# Nanobody design against an Amycolatopsis polyketide cyclase/dehydrase

The target is a polyketide cyclase/dehydrase from Amycolatopsis, possibly a single domain of the full protein. Its site combines largely nonpolar strand residues, part of a helix and several loops carrying charged side chains.

Target sequence: MTLTTPGRAETRTISVAAPPARVLEYLADPRHIPEWAPRFATAVDHDHDDIWRVQTEGGPQRVAVRVAADHGVVDVVSADAPNLGLFTRVVPNLTGAELIFSLFFPDGTDPSAVDAQMVVVGEELRAVRDRVESGR

Starting nanobody (VHH): QLQLVESGGGLVQAGGSLRLSCTASGFAFYLGWFRQGPGKEREFVASIVVSTGTTYYADSVKGRFTISRDNAKNTLYLQMNSLKSEDTAVYYCAAGLNVFGRIRGGGAYWGKGTRVTVSS

Computed backbone of the complex, before any changes:
């Protein structure tokens, strides 16, 4: 019998001194990805529909950028494996926003590699906050 | 821990073929081949998404190289046909752990490389 098994989930958050709509507006444009995730992407070009081509250190990848702004959603997932990627929620934190990044790692992922990835995620959260708070 | 070990490099005449192997112990979201020629920066050659089998190729190798994976043996292959002198390089096996994951995170994400020399 084959059972559906969750992987290791890692979530990090940051508070942003801006309304949720401003955070979402910044994140929903994939052309901003190299600004807040420079360790992931050096260039981003539109392919078709919600599909974008991303130039990474590891070669080209295709991602789907899925936005539901009225529900605070901006997911950046692999076009080839949509259950893998960065799952983003933006919720109200009183008069500001809370930015939430979740990543999921399949069973067998090296724990030290997960830890290193989550340090980078912390950098990405701070970059988004700093860009949005600076008036971007 | 993710461990990547390449093999299969060697000297081959132009127009010939060579098959590289990489054993990959541990999980990876995608696996790939990169190369670094004399005096050049490391460049992407080909990759495969582990769960779907979807492949990507650099334009310079399309139609000549084929990436594949044997799931049962956890082995990545690069079949190189119609080799040219510009294919001379050290070939590296590499892994990515997530869409936003860096290839260079941790020392286990790159193999040590296997040298391919194409003589004319």
């Amino acid at each position: 019998m084959t059972l559906t098994t969750p992987g290791r989930a890692e979530t990090r958050t940051i508070s942003v001194a801006a309304p949720p709509a401003r955070v979402l507006e910044y994140l929903a444009d994939p052309r901003h990805i190299p600004e807040w995730a420079p360790r992931f992407a050096t260039a981003v070009d539109h392919d078709h529909d919600d599909i974008w081509r991303v130039q990474t250190e590891g070669g080209p990848q295709r991602v789907a950028v899925r936005v539901a702004a009225d529900h605070g959603v901006v997911d950046v997932v692999s076009a080839d494996a949509p259950n893998l990627g960065l799952f983003t929620r933006v919720v109200p934190n009183l008069t500001g926003a809370e930015l939430i990044f979740s990543l999921f790692f399949p069973d067998g992922t090296d724990p030290s590699a997960v830890d290193a990835q989550m340090v980078v995620v912390g950098e990405e959260l701070r970059a988004v906050r700093d860009r949005v708070e600076s008036g971007r | 821990q993710l461990q990547l070990v390449e093999s299969g490099g060697g000297l081959v005449q132009a127009g010939g073929s060579l098959r590289l192997s990489c054993t990959a112990s541990g999980f990876a979201f995608y696996l790939g081949w990169f190369r670094q020629g004399p005096g050049k920066e490391r460049e992407f050659v080909a990759s495969i998404v582990v769960s779907t089998g979807t492949t990507y190729y650099a334009d310079s190798v399309k139609g000549r190289f084929t990436i594949s994976r044997d799931n049962a043996k956890n082995t990545l292959y690069l079949q190189m046909n119609s080799l040219k002198s510009e294919d001379t390089a050290v070939y590296y096996c590499a892994a990515g752990l997530n869409v936003f994951g860096r290839i260079r995170g941790g020392g286990a994400y790159w193999g040590k490389g296997t040298r391919v020399t194409v003589s004319s």

Residues are numbered sequentially along each chain, not by an antibody scheme. All complexes here are modeled, and every binding outcome is a prediction rather than a measurement.

At the start, the binder's CDR3 loop sets V99 and F100 against a mostly hydrophobic patch that includes target F40, V76, L84 and L86. In the CDR2 region, binder T52, T54 and Y56 gather around target D80, while F27 in CDR1 meets target P106. This design is the current lead as the trials begin.

## Trial 1: L97F+F100R+R104K

Given L97F+F100R+R104K, the model expects diminished binding, so the starting design stays. The variant has no reliable placement, leaving only the old contacts to reason from. Binder F100 lies against target W36, A37, F40, V76 and L86, probably a poor setting for a charged arginine. The other substitutions enlarge the lightly engaged L97 and alter R104, a salt-bridge partner of target E57.

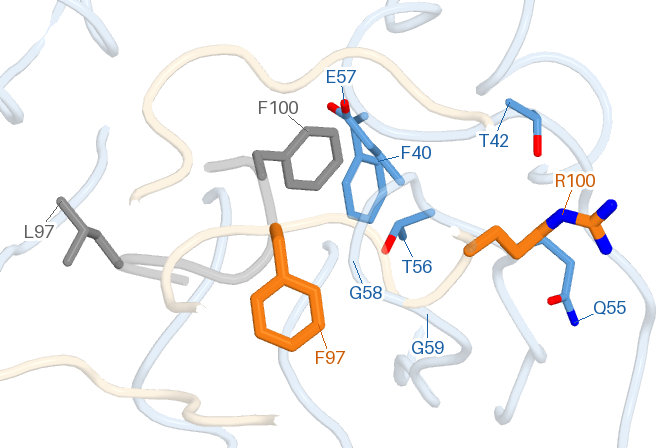
Binder F100R and L97F, overlaid on the earlier pose near target F40, E57 and G58, with old side chains gray, new ones orange and target residues blue. Each close-up shows one of several predicted models, with close polar atoms joined by dashes; a bond that most other predictions lack is treated as absent in the text.

## Trial 2: T54I+L97D+N98D

The T54I+L97D+N98D form is predicted to grip the target less tightly and is dropped. Its new contacts are uncertain. In the current lead, binder N98 hydrogen-bonds to the backbone of target F104, and binder T54 rests on target D80. Aspartate lacks asparagine's donor group and isoleucine lacks threonine's hydroxyl, so either could fit less well. Binder D97 may also be repelled by target D110.

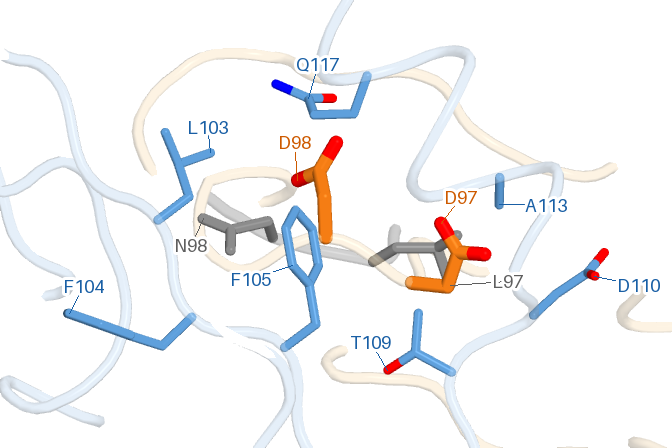
Binder L97D and N98D, overlaid on the earlier pose near target F104, F105 and D110.

## Trial 3: S51I+T54W+L97V

The S51I+T54W+L97V variant is expected to engage the target less strongly than the current lead, which stands. Binder S51 only grazes target A81, as binder L97 does target T109 and A113. Tryptophan at binder position 54 may crowd target D80, but without a dependable complex the cause stays open.

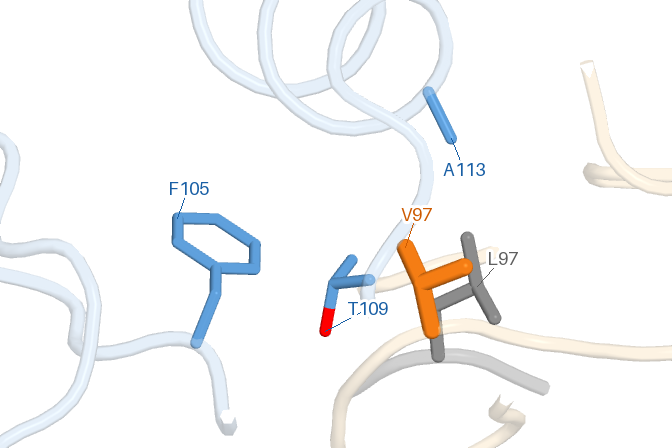
Binder L97V beside target F105, T109 and A113.

## Trial 4: S51A+T54P+L97K

Between the current lead and the S51A+T54P+L97K variant, the better predicted binder is the current lead. How the variant sits is unresolved. Alanine removes a hydroxyl at the edge of the interface, proline could distort CDR2 where it meets target D80, and lysine brings a charge toward the small, nonpolar target A113.

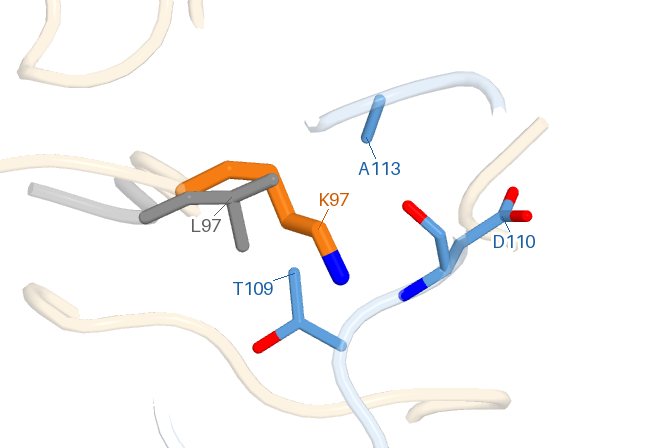
Binder L97K beside target T109, D110 and A113.

## Trial 5: S51T+T54Y+Y109F

When S51T+T54Y+Y109F is introduced into the current lead, predicted binding weakens, and nothing is carried forward. Binder Y109, which leans on target A113, loses only its hydroxyl, and S51T adds only a methyl group. The ring replacing binder T54 beside target D80 is the largest change, though no trustworthy geometry is available to implicate it.

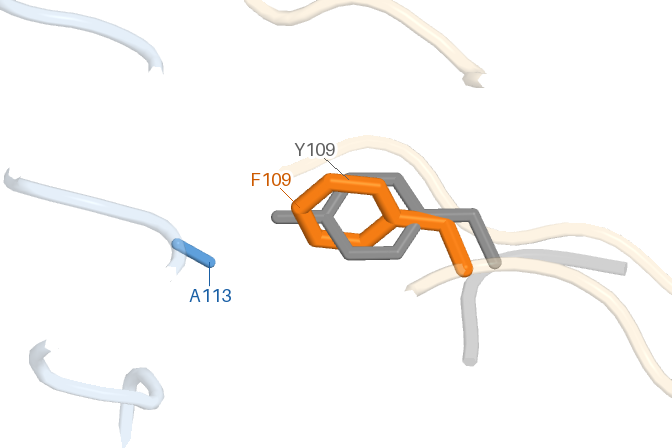
Binder Y109F beside target A113.

## Trial 6: S51R+Y56L+F100P

With S51R+Y56L+F100P, the model expects poorer binding, and the current lead remains. The variant cannot be placed with confidence. Leucine cannot supply the hydrogen bond from binder Y56 to target D80. Proline removes the ring of binder F100 and constrains a backbone that hydrogen-bonds to target Q117. Either loss could matter, as could the bulky arginine at position 51.

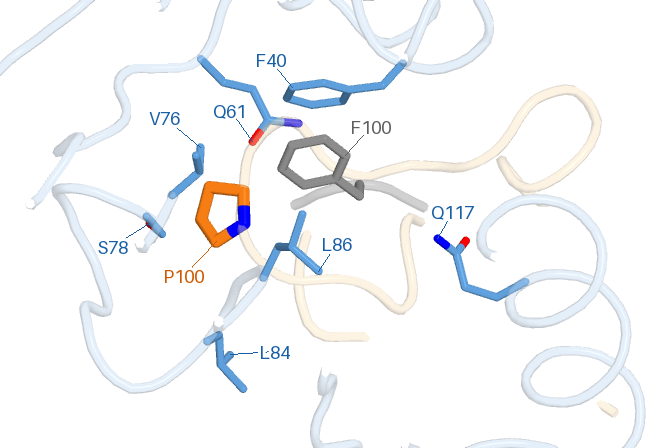
Binder F100P, overlaid on the earlier pose near target F40, V76, L86 and Q117.

## Trial 7: L97V+V99L+R104G

The L97V+V99L+R104G form is predicted to grip the target more tightly and becomes the current lead. Binder V97 settles against target T109 and A113, which leucine only brushed. Binder L99 keeps target F40, S78 and G85, gives up L84 and reaches V63 and V77.

Better nonpolar fit plausibly outweighs the losses: binder G104 forfeits the salt bridge to target E57, and binder F29 leaves target S78. L97V also appears in trial 3, so it does not guarantee a gain.

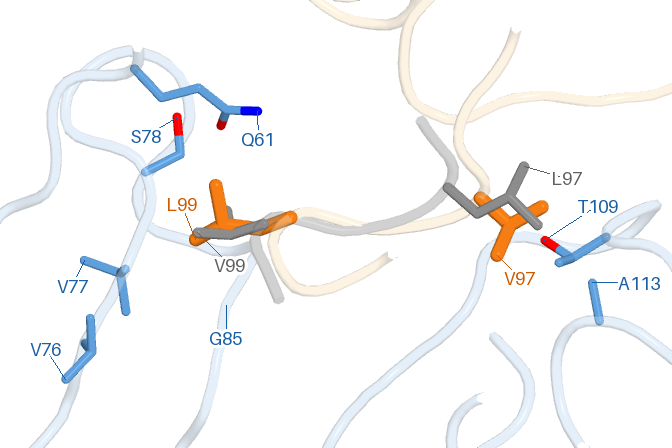
Binder V99L and L97V with target V77, S78, G85, T109 and A113.

## Trial 8: F27Y+T52H+L99S

The F27Y+T52H+L99S variant is computed to engage the target less strongly than the current lead and is set aside. No clear binding arrangement emerges. A small, polar serine is unlikely to replace binder L99 against target F40, V63 and V77. The hydroxyl added to binder F27, which lies on target P106, G108 and T109, or the histidine beside target A81 could also contribute.

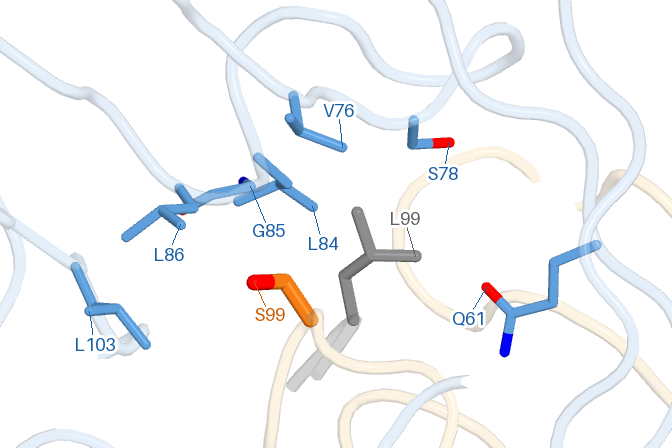
Binder L99S, overlaid on the earlier pose near target V76, S78, G85 and L86.

## Trial 9: Y30A+G101S

Of the current lead and the Y30A+G101S variant, the model favors the current lead. Alanine removes the ring that binder Y30 lays on target G58. Binder G101 hardly reaches target Q117, but glycine may allow a CDR3 turn that serine resists. Both readings are tentative because the variant's position is uncertain.

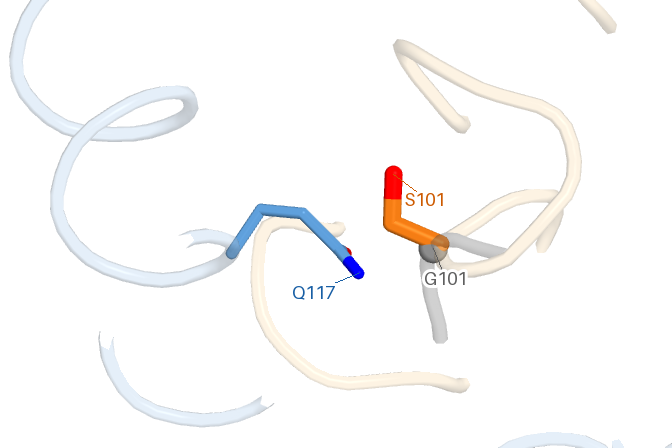
Binder G101S beside target Q117.

## Trial 10: T52S+R102S+G105D

When T52S+R102S+G105D enters the current lead, predicted binding improves, and all three substitutions are kept. Binder R102 forms a salt bridge with target E57 but also sits close to the positive target R39. Serine gives up that bridge, removes the like-charge pairing and hydrogen-bonds to the R39 backbone.

Binder D105 lightly touches target R39 and A116, where glycine has no steady contact. Binder residue 52 shifts from target A81 to D80, binder F29 regains target S78, and binder Y56 gains target R62. Charge relief is a reasonable explanation, although no variant isolates it.

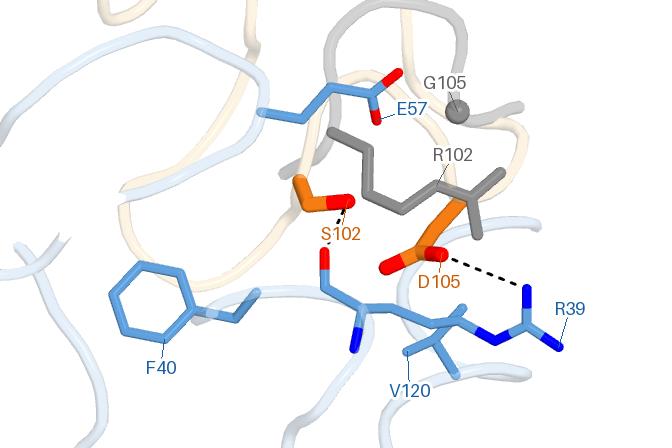
Binder R102S and G105D with target R39, F40, E57 and V120.

## Trial 11: N98G+S102N+I103P

Given N98G+S102N+I103P, the model expects essentially unaltered binding, so the current lead is retained. Binder N102 preserves the hydrogen bond to the target R39 backbone. Binder G98 loses target F105 and only skims Q117, while binder P103 keeps target G58 but loses E57. The contacts do not explain why these losses cost so little.

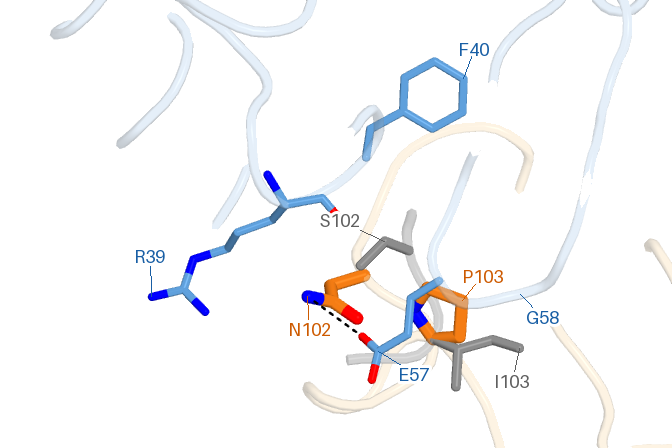
Binder S102N and I103P with target R39, F40, E57 and G58.

## Trial 12: S52K+F100Y+G106L

The S52K+F100Y+G106L form is predicted to grip the target far less tightly and is discarded. It yields no convincing complex. Binder F100 sits among target W36, F40, V76 and L86, where an added hydroxyl may lack room or a partner. Lysine beside target D80 and leucine near target A116 both replace very small binder residues, so crowding there is also possible.

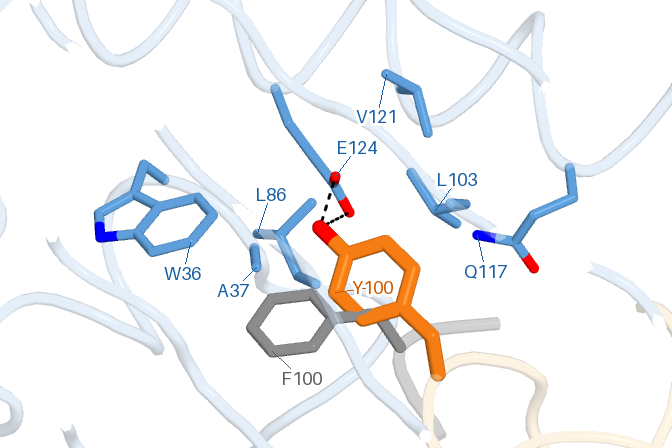
Binder F100Y with target W36, L86, L103 and Q117.

## Trial 13: F100T+Y109L

The F100T+Y109L variant is expected to engage the target far less strongly than the current lead, which stays. Its contacts cannot be assigned, but threonine seems too small to cover the hydrophobic patch under binder F100. Binder Y109 now hydrogen-bonds to target D110 as well as touching A113, and a leucine side chain cannot make that bond.

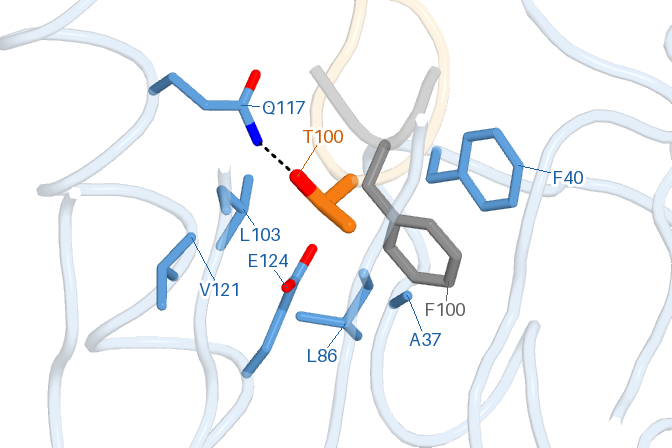
Binder F100T with target A37, F40, L86 and L103.

## Trial 14: L99V+I103N+D105Y

Between the current lead and the L99V+I103N+D105Y variant, neither is clearly the better predicted binder, so the lead is unchanged. Binder V99 keeps target F40, S78 and G85 and trades V63 and V77 for L84. Binder N103 leaves target E57 and G58, merely brushing F40, and binder S52 loses target D80. Binder Y105 now rests on target G58, which may compensate.

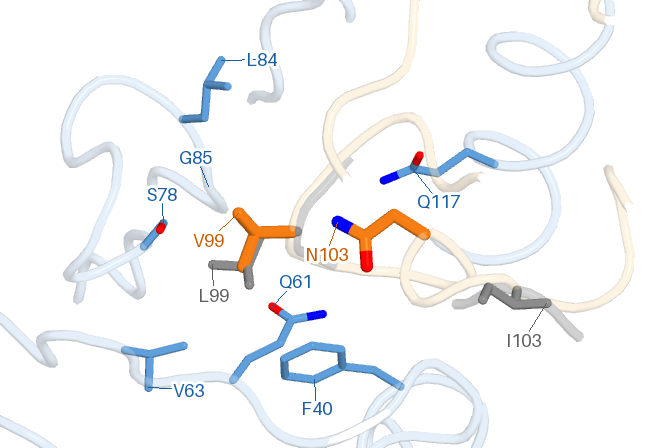
Binder L99V and I103N with target F40, V63, S78 and L84.

## Trial 15: N98Y+D105E+G107H

Introducing N98Y+D105E+G107H leaves predicted binding essentially unchanged, and the variant is not adopted. Binder N98 contacts target F105 and Q117, whereas Y98 lies against target G85, L103 and F105 and hydrogen-bonds to the backbones of G85 and F104. Binder E105 and H107 find no steady partner. Why the richer contacts at position 98 bring no net gain is unclear.

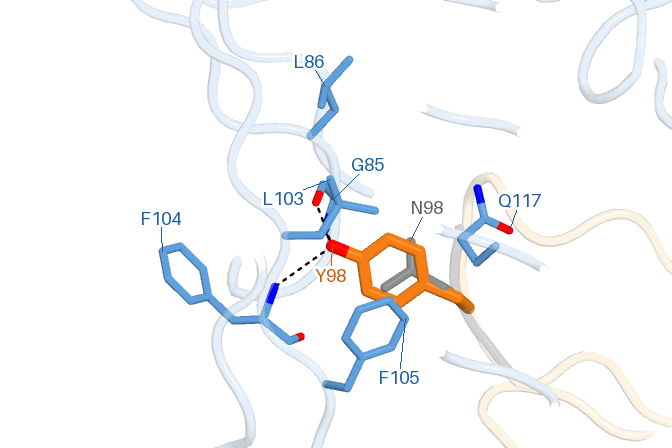
Binder N98Y with target G85, L103, F104 and F105.

## Trial 16: I103F+G107T

Given I103F+G107T, the model expects greatly improved binding, and the variant becomes the current lead. Binder F103 keeps target E57 and G58 and adds a hydrogen bond from its own backbone to E57. A flat ring may suit the exposed backbone around a glycine. Binder T107 meets target helix residues A113, A116 and Q117, where G107 has no lasting contact.

Nearby, binder F100 gains target G85 and L103, and binder S102 hydrogen-bonds to target E57. Binder N98 loses target F105, and binder L99 loses target V77 and G85. The loop appears to reseat, so the credit belongs to the pair.

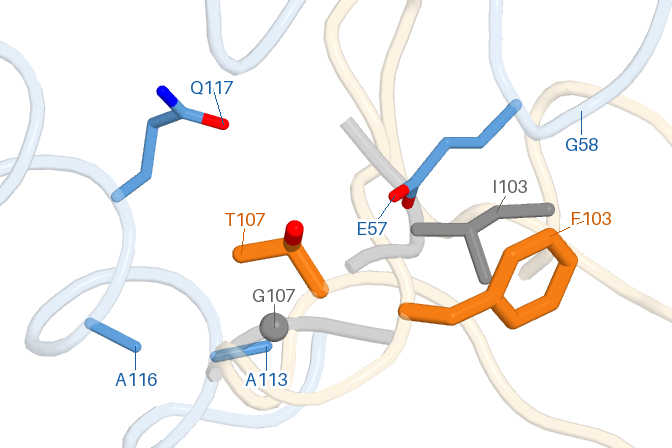
Binder I103F and G107T with target E57, G58, A113, A116 and Q117.

## The resulting design

The best design overall comes from trial 16 and carries T52S+L97V+V99L+R102S+I103F+R104G+G105D+G107T. It is predicted to bind far better than the start, with moderate confidence in the modeled interface.

Final sequence: QLQLVESGGGLVQAGGSLRLSCTASGFAFYLGWFRQGPGKEREFVASIVVSSGTTYYADSVKGRFTISRDNAKNTLYLQMNSLKSEDTAVYYCAAGVNLFGSFGDGTAYWGKGTRVTVSS

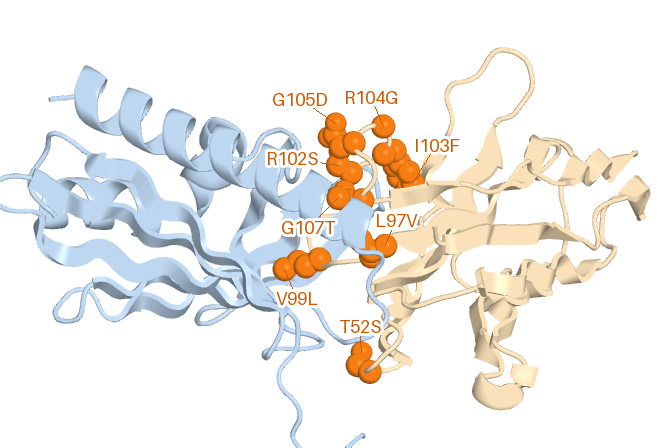
The whole final complex, with the target pale blue, the binder pale orange and side chains that differ from the start as orange spheres.

## What this target wants from a binder

The predictions favor a hydrophobic CDR3 center, with leucine or valine at binder position 99 and phenylalanine at 100 against target F40, L86 and L103. Around it, they favor F103 over target E57 and G58, and compact V97 and T107 near target A113. Beside target R39, the preferred combination is a neutral polar residue at binder position 102 with D105, which forms a salt bridge to R39 in the final complex. Binder positions 98 and 105 nonetheless accept varied side chains.

At target D80, the predictions favor small hydroxyl-bearing residues at binder positions 52 and 54, with Y56 supplying a hydrogen bond. Binder S51 and Y109 are also best retained.

The strongest caution is against replacing binder F100, since every variant that does so has weaker predicted binding, even with tyrosine. Bulk or proline in CDR2, charge at 97, serine at 99 and positive charge beside target R39 also look unfavorable. Because the substitutions all come in groups, each single-position preference remains an inference.